# Minibinder variants against a Eubacterium M48 family peptidase

The target was an M48 family peptidase from Eubacterium, possibly a single domain of it.

Target sequence: MKGTLKMSEYPIKIIKSKRKTMCLEIKHDGTLIVRVPFFMRNDDVLKFVNSKQDWINSHLSKIKNNQADLENNYLTKDEINNLISTASDYIPTRVSYFAKIMGVSYNRISIRTQKTRWGSCSNKGNLNFNALLMLTSKDIIDYVVIHELSHRIEMNHSPRFWSIVENVLPNYRVQRKWLKENGYKLISRIPR

Starting binder sequence: SLLEKARQTAEDFEALFKAVQDGTRLFEDLGVDEDTTDGLEHMFADLEELVEDGTEEEAAQAKEIIERLDAVLEEYQHYNQ

In silico complex, binder last:
């Protein structure tokens, strides 16, 4: 048994399960996870990991580079404050406009800087919007506004919910797809 | 109550992802999709409302649960790449 695995700069976890094969995974924080069959011998696990050393080194290097790139791309506190200010001025005008068209009510609007969502709607009709929407286009902002206001009519993401959205914004699938494909790049600019 | 339901939801998701990490379930078999994660947005909004309008104790609990749910969604994003 050799210590080549132990020269890694990243933590290594071995998880045994009902798997038929061994699997290697690198998590976003650089943790190396090796998933192996329940009775797999440690020597065989180490052989497997050593045989994948080039793959491991390549992917760990990419994770380190991505982390450095993200940190270099963070918004400053002043930039975030400016986005909050402009969102606070602009987004309520769009909410008011679409709420009137859609015939729905809402309570208050809050501007947030959260890393996991672009907007939300409480059961009481309190609306939340991410300030980083101001880094997107008007069409993207309108899509998110219409999405949250549609919850005032239909709570579930049922076919009826999407028909409500589509009635107001016939091409909403374009905006939805854009956010799915590009949203992470923007929202990741919020410092941890 | 909202806090009890939200805490249970966080615990349920944490257990699901722990099962994936431990290898007892496959990520593909969880049945967690965009509709499931979108459904959490109402719960987030209700919790954020409680942070602003609730008692000191309610706000503290809501903040804790929001942090737990945020961590779960970040993990989901990594598996769903």
């Amino acid at each position: 048994m050799k210590g080549t695995l132990k020269m890694s700069e990243y933590p290594i976890k071995i998880i045994k399960s009902k798997r038929k094969t061994m699997c290697l995974e690198i998590k976003h924080d650089g943790t190396l996870i090796v998933r192996v069959p329940f009775f797999m011998r440690n020597d065989d696990v180490l052989k497997f990991v050593n045989s994948k050393q080039d793959w491991i080194n390549s992917h760990l290097s990419k994770i380190k580079n991505n982390q450095a790139d993200l940190e270099n791309n963070y918004l400053t506190k002043d930039e975030i404050n400016n986005l909050i200010s402009t969102a606070s001025d602009y987004i309520p005008t769009r909410v008011s406009y679409f709420a009137k068209i859609m015939g729905v009510s809402y309570n208050r609007i809050s501007i947030r800087t959260q890393k996991t969502r672009w907007g939300s709607c409480s059961n009481k009709g309190n609306l939340n919007f991410n300030a980083l929407l101001m880094l997107t286009s008007k069409d993207i902002i309108d899509y998110v506004v219409i999405h949250e206001l549609s919850h005032r009519i239909e709570m579930n993401h049922s076919p009826r919910f999407w028909s409500i959205v589509e009635n107001v914004l016939p091409n909403y699938r374009v905006q939805r797809k854009w956010l799915k494909e590009n949203g992470y790049k923007l929202i990741s600019r919020i410092p941890r | 109550s909202l806090l009890e339901k939200a805490r249970q939801t966080a615990e349920d998701f944490e257990a699901l992802f722990k099962a994936v990490q431990d290898g007892t379930r496959l990520f593909e078999d969880l049945g967690v999709d965009e509709d499931t994660t979108d459904g959490l947005e109402h719960m987030f909004a209700d919790l954020e409302e409680l942070v602003e309008d609730g008692t000191e104790e309610e706000a503290a609990q809501a903040k804790e649960i929001i942090e737990r749910l945020d961590a779960v969604l970040e993990e989901y994003q990594h598996y769903n790449q």

All structures and binding outcomes described here were computed, not measured.

## Trial 1

With p.Gly23Gln and p.Asp70Tyr in the starting binder, the modelled interface deteriorated sharply. Loop residue Gly23 had only grazed the target, whereas Asp70, on helix 3, had hydrogen-bonded to and packed against target Thr116 and formed a salt bridge with target Arg117. Tyrosine lacks the charge for that bridge, but the variant could not be placed reliably, so its contacts were unknown. Neither change was kept.

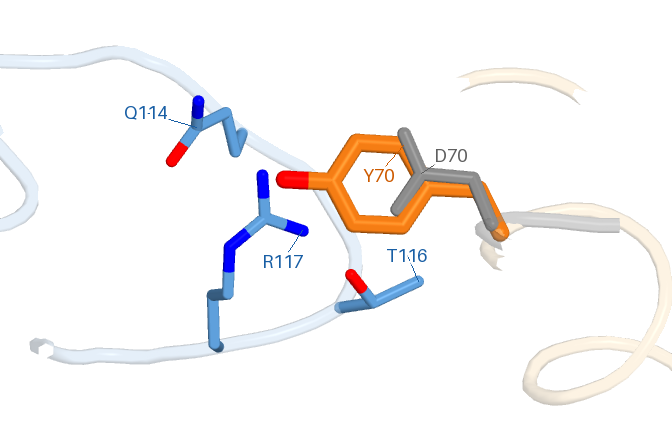
The p.Asp70Tyr change near target Gln114, Thr116 and Arg117, overlaid on the earlier pose, with the old side chain gray, the new one orange and target residues blue. Here and below, any dashes link polar atoms that lie close in one sampled model; the text counts only contacts that most of the models share.

## Trial 2

On its own, p.Gly23Gln left the modelled interface essentially unchanged and was not kept. Glycine had brushed target Ile15 and Ser17, and glutamine merely brushed target Arg19 and Cys23. By inference, p.Asp70Tyr had been the damaging change in trial 1.

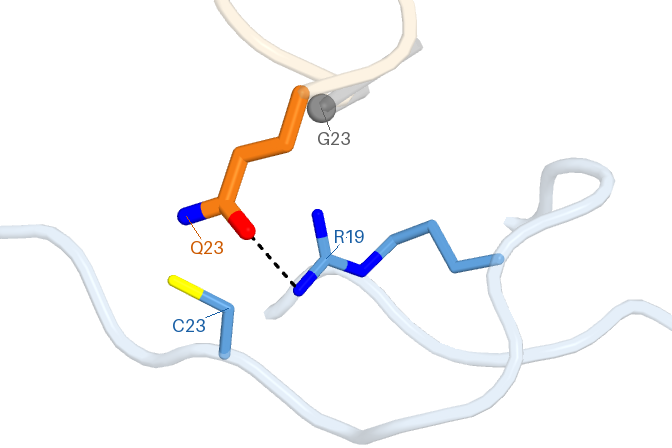
The p.Gly23Gln change beside target Arg19 and Cys23, overlaid on the new pose.

## Trial 3

The modelled interface deteriorated with p.Glu49Leu, in helix 2. Glutamate had rested against target Lys124 and hydrogen-bonded to target Asn126. The variant had no dependable placement, but leucine's inability to make that bond offered a likely explanation. The starting design remained the running best.

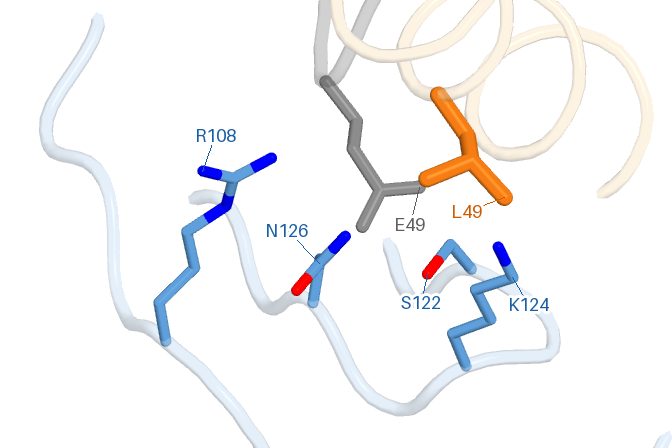
The p.Glu49Leu change among target Arg108, Ser122, Lys124 and Asn126.

## Trial 4

The helix 2 change p.Glu34Trp improved the modelled interface and entered the running best. Glutamate had formed salt bridges with target Arg176 and Lys180. Tryptophan instead lay against target Arg117, Trp118, Tyr143, Val144 and His147 and hydrogen-bonded to the backbone of Gly119. Binder Asp33 and Asp35 took over the salt bridges, so the large ring seemingly added buried surface without sacrificing charge pairing.

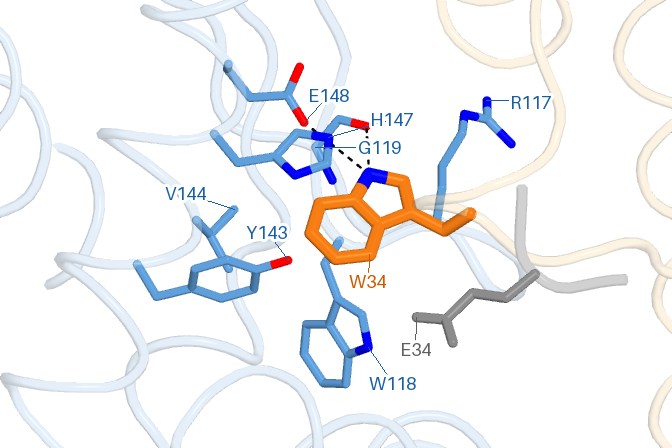
The p.Glu34Trp change among target Arg117, Trp118, Gly119, Tyr143, Val144 and His147, overlaid on the new pose.

## Trial 5

With p.Glu49Asp, the modelled interface improved, and the change was carried forward. Like glutamate in the running best, aspartate hydrogen-bonded to target Ser122 and Asn126, but it exchanged packing against target Lys124 for a salt bridge with target Arg108. The shorter side chain probably positioned its carboxylate better within this polar, basic patch.

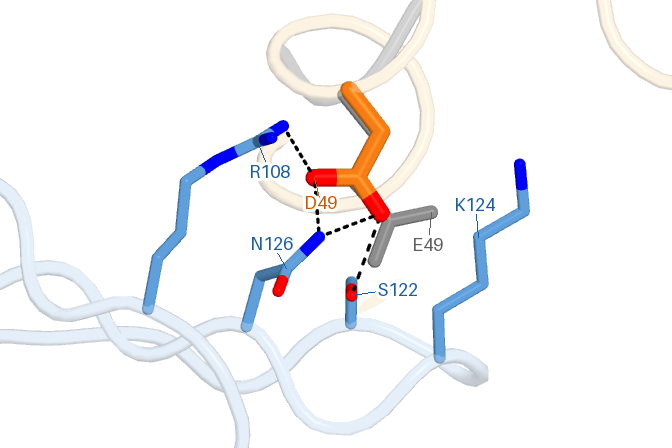
The p.Glu49Asp change with target Arg108, Ser122, Lys124 and Asn126, overlaid on the new pose.

## Trial 6

Together, p.Leu26Ala, p.Glu41Ile and p.Asp53Glu improved the modelled interface, and all were kept. Loop position 26 made no lasting target contact in either form. On helix 2, Glu41 had hydrogen-bonded to target His151 but sat near the like charge of target Glu148, while isoleucine packed against target Arg117 and Ser120 without that repulsion. The longer binder Glu53 retained a salt bridge with target Arg108 and added one with target Lys124. Either effect could have helped, but no change was tested alone.

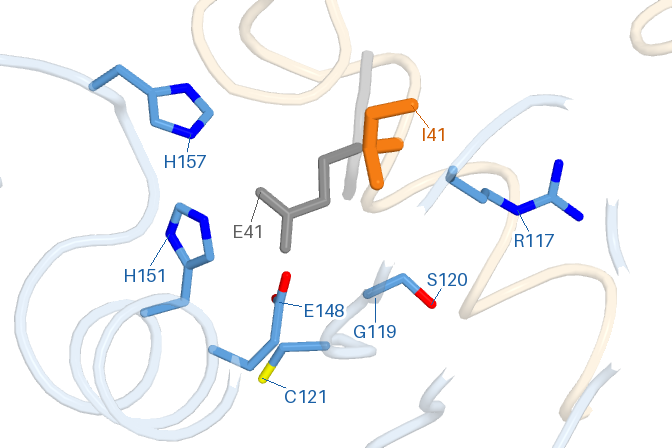
The p.Glu41Ile change near target Arg117, Ser120, Glu148 and His151.

## Trial 7

After p.Thr36Leu, in helix 2, the modelled interface deteriorated, so threonine stayed. It had only skimmed target His157 and Arg176, and leucine found no stable partner, leaving the result unexplained locally. Binder Trp34 lost its packing with target Tyr143, Val144 and His147, which suggested an indirect cost.

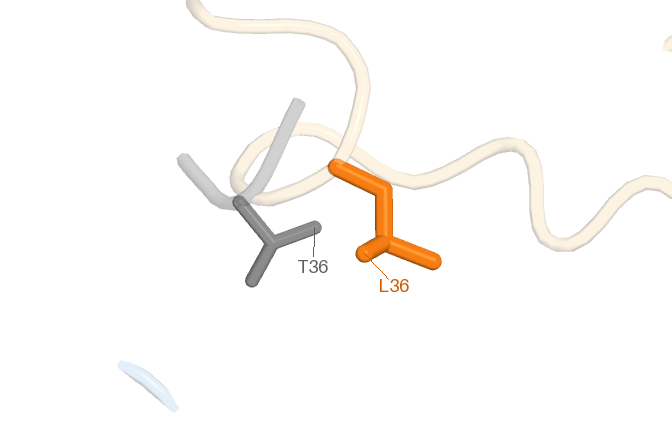
The p.Thr36Leu change overlaid on the new pose, with no target residue near enough to draw.

## Trial 8

The change p.Asp49Leu made the modelled interface deteriorate severely and was dropped. No trustworthy binding arrangement emerged. Leucine could supply neither aspartate's salt bridge with target Arg108 nor its hydrogen bonds to target Ser122 and Asn126. As in trial 3, the site appeared to favor a carboxylate.

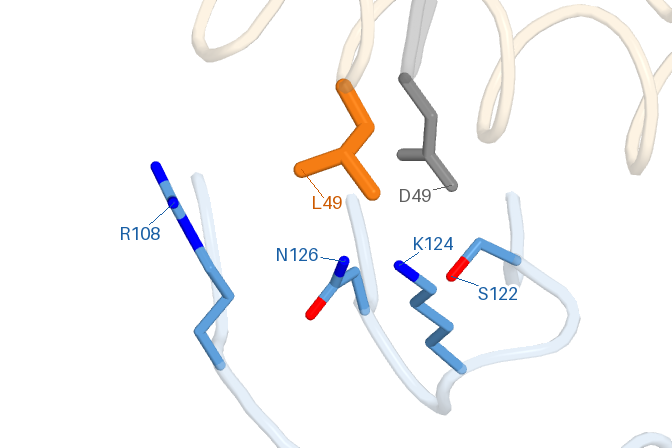
The p.Asp49Leu change beside target Arg108, Ser122, Lys124 and Asn126.

## Trial 9

When p.Asp22Gln was combined with p.Asp49Leu, the modelled interface deteriorated greatly, and neither was kept. On helix 1, Asp22 had made a salt bridge with target Arg35 and a hydrogen bond from its backbone to target Arg19, while glutamine held no persistent contact. Binder Leu49 scarcely reached target Arg108 and Asn126. Since leucine alone had already been very costly, the share of p.Asp22Gln was unclear.

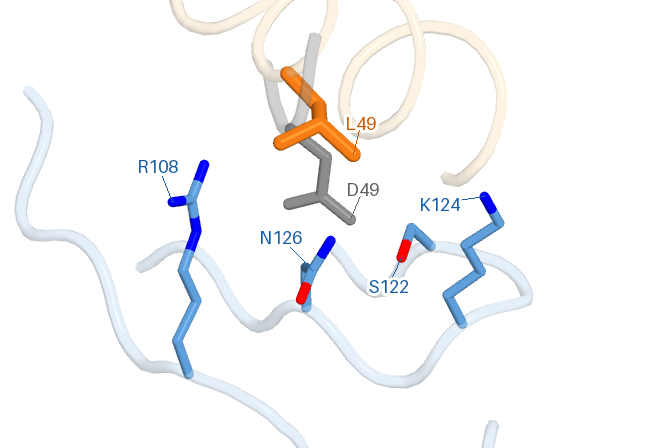
The p.Asp49Leu change with target Arg108, Ser122, Lys124 and Asn126.

## Trial 10

The modelled interface held roughly steady with p.Glu48Asp and p.Gln81Met, which were not adopted. On helix 2, Asp48 still contacted target Arg112 and Gln114, but lost glutamate's salt bridge with target Arg117 and hydrogen bond to target Asn128. At the binder's C terminus, methionine leaned on target Tyr184 as glutamine had. The shorter acid seemed tolerable, at least in this pairing.

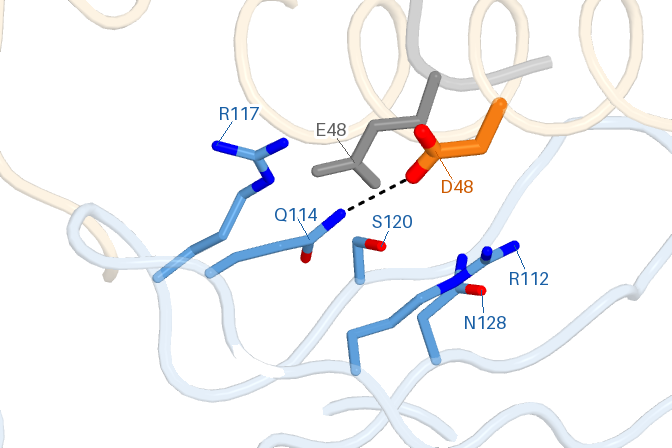
The p.Glu48Asp change near target Arg112, Gln114, Arg117 and Asn128.

## Trial 11

Combining p.Phe44Lys, p.Asp46Ser and p.Asp70Ser caused the modelled interface to deteriorate sharply. On helix 2, Phe44 had packed against target Arg117, whereas lysine, perhaps repelled by that arginine, only grazed target Thr116. Binder Ser46 kept the hydrogen bond to target Asn123's backbone but not to its side chain. Binder Ser70 lost aspartate's links to target Thr116 and Arg117, and the whole binder shifted. The loss at position 70 echoed trial 1, though the changes were not separated. All were discarded.

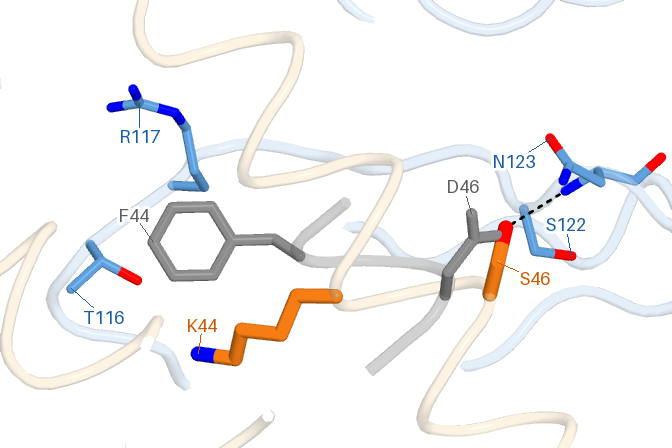
The p.Asp46Ser and p.Phe44Lys changes with target Thr116, Arg117, Ser122 and Asn123.

## Trial 12

With p.Lys18Ile and p.Phe44Ile, the modelled interface improved, giving a new running best. On helix 1, Lys18 had lacked a stable partner, and isoleucine lightly touched target Thr21, Met22, Cys23 and Lys52. Binder Ile44 preserved the packing against target Arg117.

The binder also repositioned. Its Arg7 met target Lys18, and its Glu11 engaged target Arg19 and the Lys20 backbone. Meanwhile, binder Gln21, Asp33 and Trp34 lost contacts with target Arg35, Lys180 and Arg117, respectively. Closer engagement of helix 1 may have explained the gain, but neither change could be credited individually.

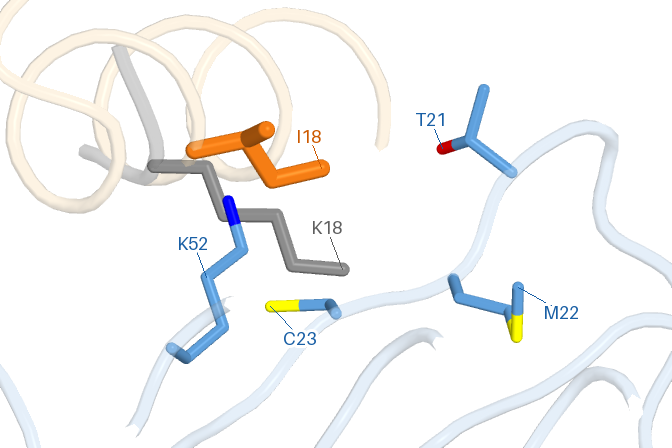
The p.Lys18Ile change near target Thr21, Met22, Cys23 and Lys52, overlaid on the new pose.

## Trial 13

The change p.Glu11Asp made little difference to the modelled interface and was not retained. Glutamate had packed against target Arg19 and Lys20 and hydrogen-bonded to target Thr21 and the Lys20 backbone. Aspartate maintained none of this, and binder Arg7 left target Lys18. The contacts did not explain the neutral outcome, which cast doubt on their importance in trial 12.

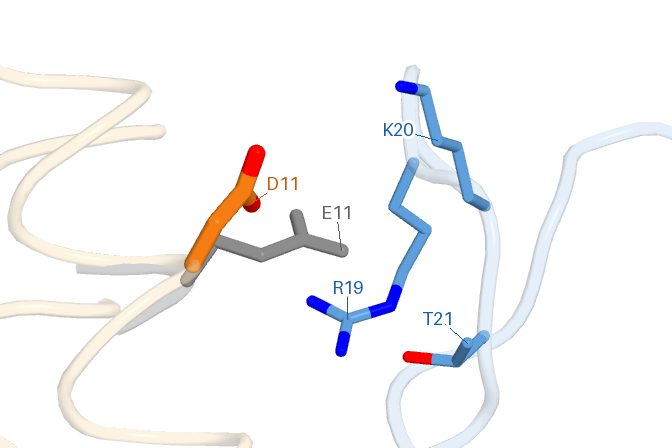
The p.Glu11Asp change beside target Arg19, Lys20 and Thr21.

## Trial 14

The modelled interface deteriorated under p.Ile18Lys, p.Asp46Gln and p.Gln77Arg, leaving the running best in place. Binder Lys18 lost isoleucine's light contacts, and binder Gln46 hydrogen-bonded to target Asn123's backbone but no longer to its side chain. On helix 3, Arg77 stayed against target Tyr184 but lacked glutamine's hydrogen bond to the target Lys115 backbone. The binder moved, and its Arg7 and Glu11 lost contacts. Added positive charge plausibly suited this basic surface poorly, although no single change was isolated.

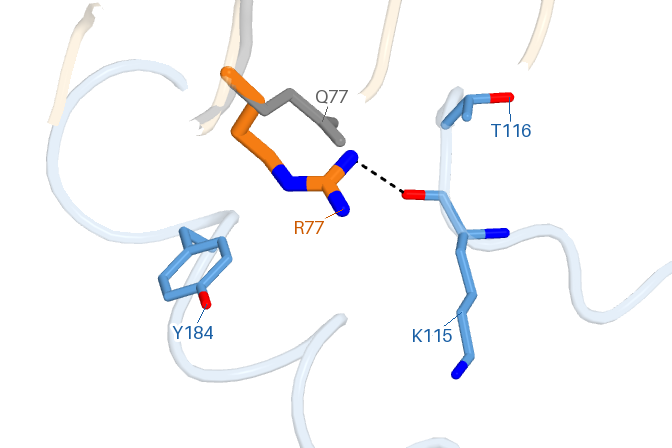
The p.Gln77Arg change near target Lys115, Thr116 and Tyr184, overlaid on the new pose.

## Trial 15

Following p.Glu48Tyr, the modelled interface deteriorated, and glutamate was retained. Tyrosine packed against target Arg112 and Asn128 and hydrogen-bonded to target Gln114 and Arg117, but could not reproduce glutamate's salt bridges with those arginines. The binder shifted, shedding helix 1 contacts. Given the tolerance of aspartate in trial 10, negative charge seemed more useful here than aromatic bulk.

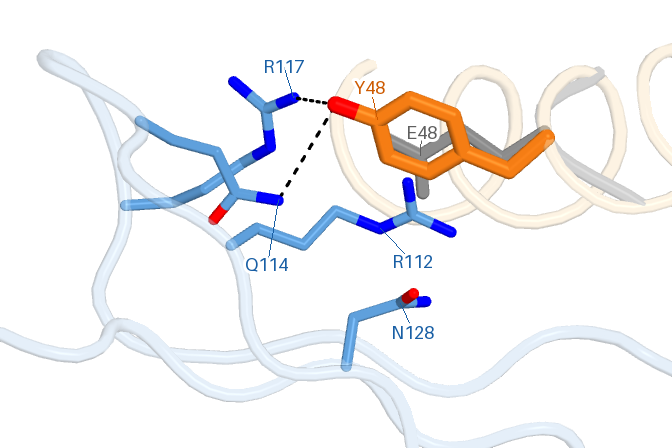
The p.Glu48Tyr change among target Arg112, Gln114, Arg117 and Asn128, overlaid on the new pose.

## Trial 16

With p.Asp35Glu, in helix 2, the modelled interface stayed much the same, and the change was not kept. Glutamate still rested against target His157 but lost aspartate's hydrogen bond to it. New packing of binder Trp34 against target His147, and of binder His42 against target Cys121 and His151, may have compensated.

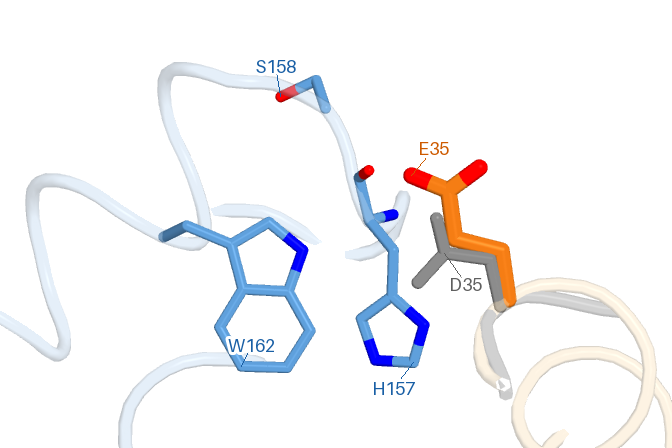
The p.Asp35Glu change beside target His157, Ser158 and Trp162.

## The overall best design

The best design came from trial 12 and carried p.Lys18Ile, p.Leu26Ala, p.Glu34Trp, p.Glu41Ile, p.Phe44Ile, p.Glu49Asp and p.Asp53Glu. Its modelled interface was confidently predicted and greatly improved over the start.

Final binder sequence: SLLEKARQTAEDFEALFIAVQDGTRAFEDLGVDWDTTDGLIHMIADLEDLVEEGTEEEAAQAKEIIERLDAVLEEYQHYNQ

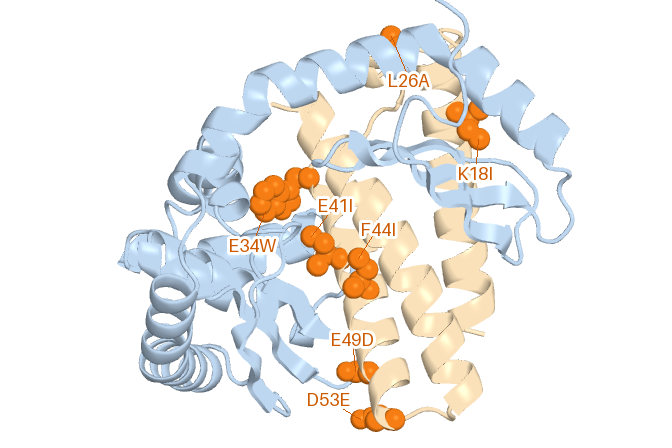
The final complex, with the target pale blue, the binder pale orange and side chains that differ from the start as orange spheres.

## What the predictions favored

Helix 2 carried much of the interface, and the predictions favored acids where it faced basic target residues. The clearest case was binder Asp49, against target Arg108, Ser122 and Asn126. Around it, binder Glu48 paired with target Arg112 and Arg117, binder Glu52 with target Arg108, and binder Glu53 with target Lys124. On helix 3, binder Asp70 appeared important for holding target Thr116 and Arg117.

Isoleucine was favored at binder positions 41 and 44, against target Arg117, and at position 18, though each arrived alongside other changes. Tryptophan at position 34 helped when introduced but had no steady contact in the final arrangement. Helix 1 added polar contacts, of which those of binder Glu11 seemed dispensable.

The predictions disfavored leucine at binder positions 36 and 49, tyrosine at 48 and, by inference, at 70, and combinations that removed acids while adding positive charge near this basic surface.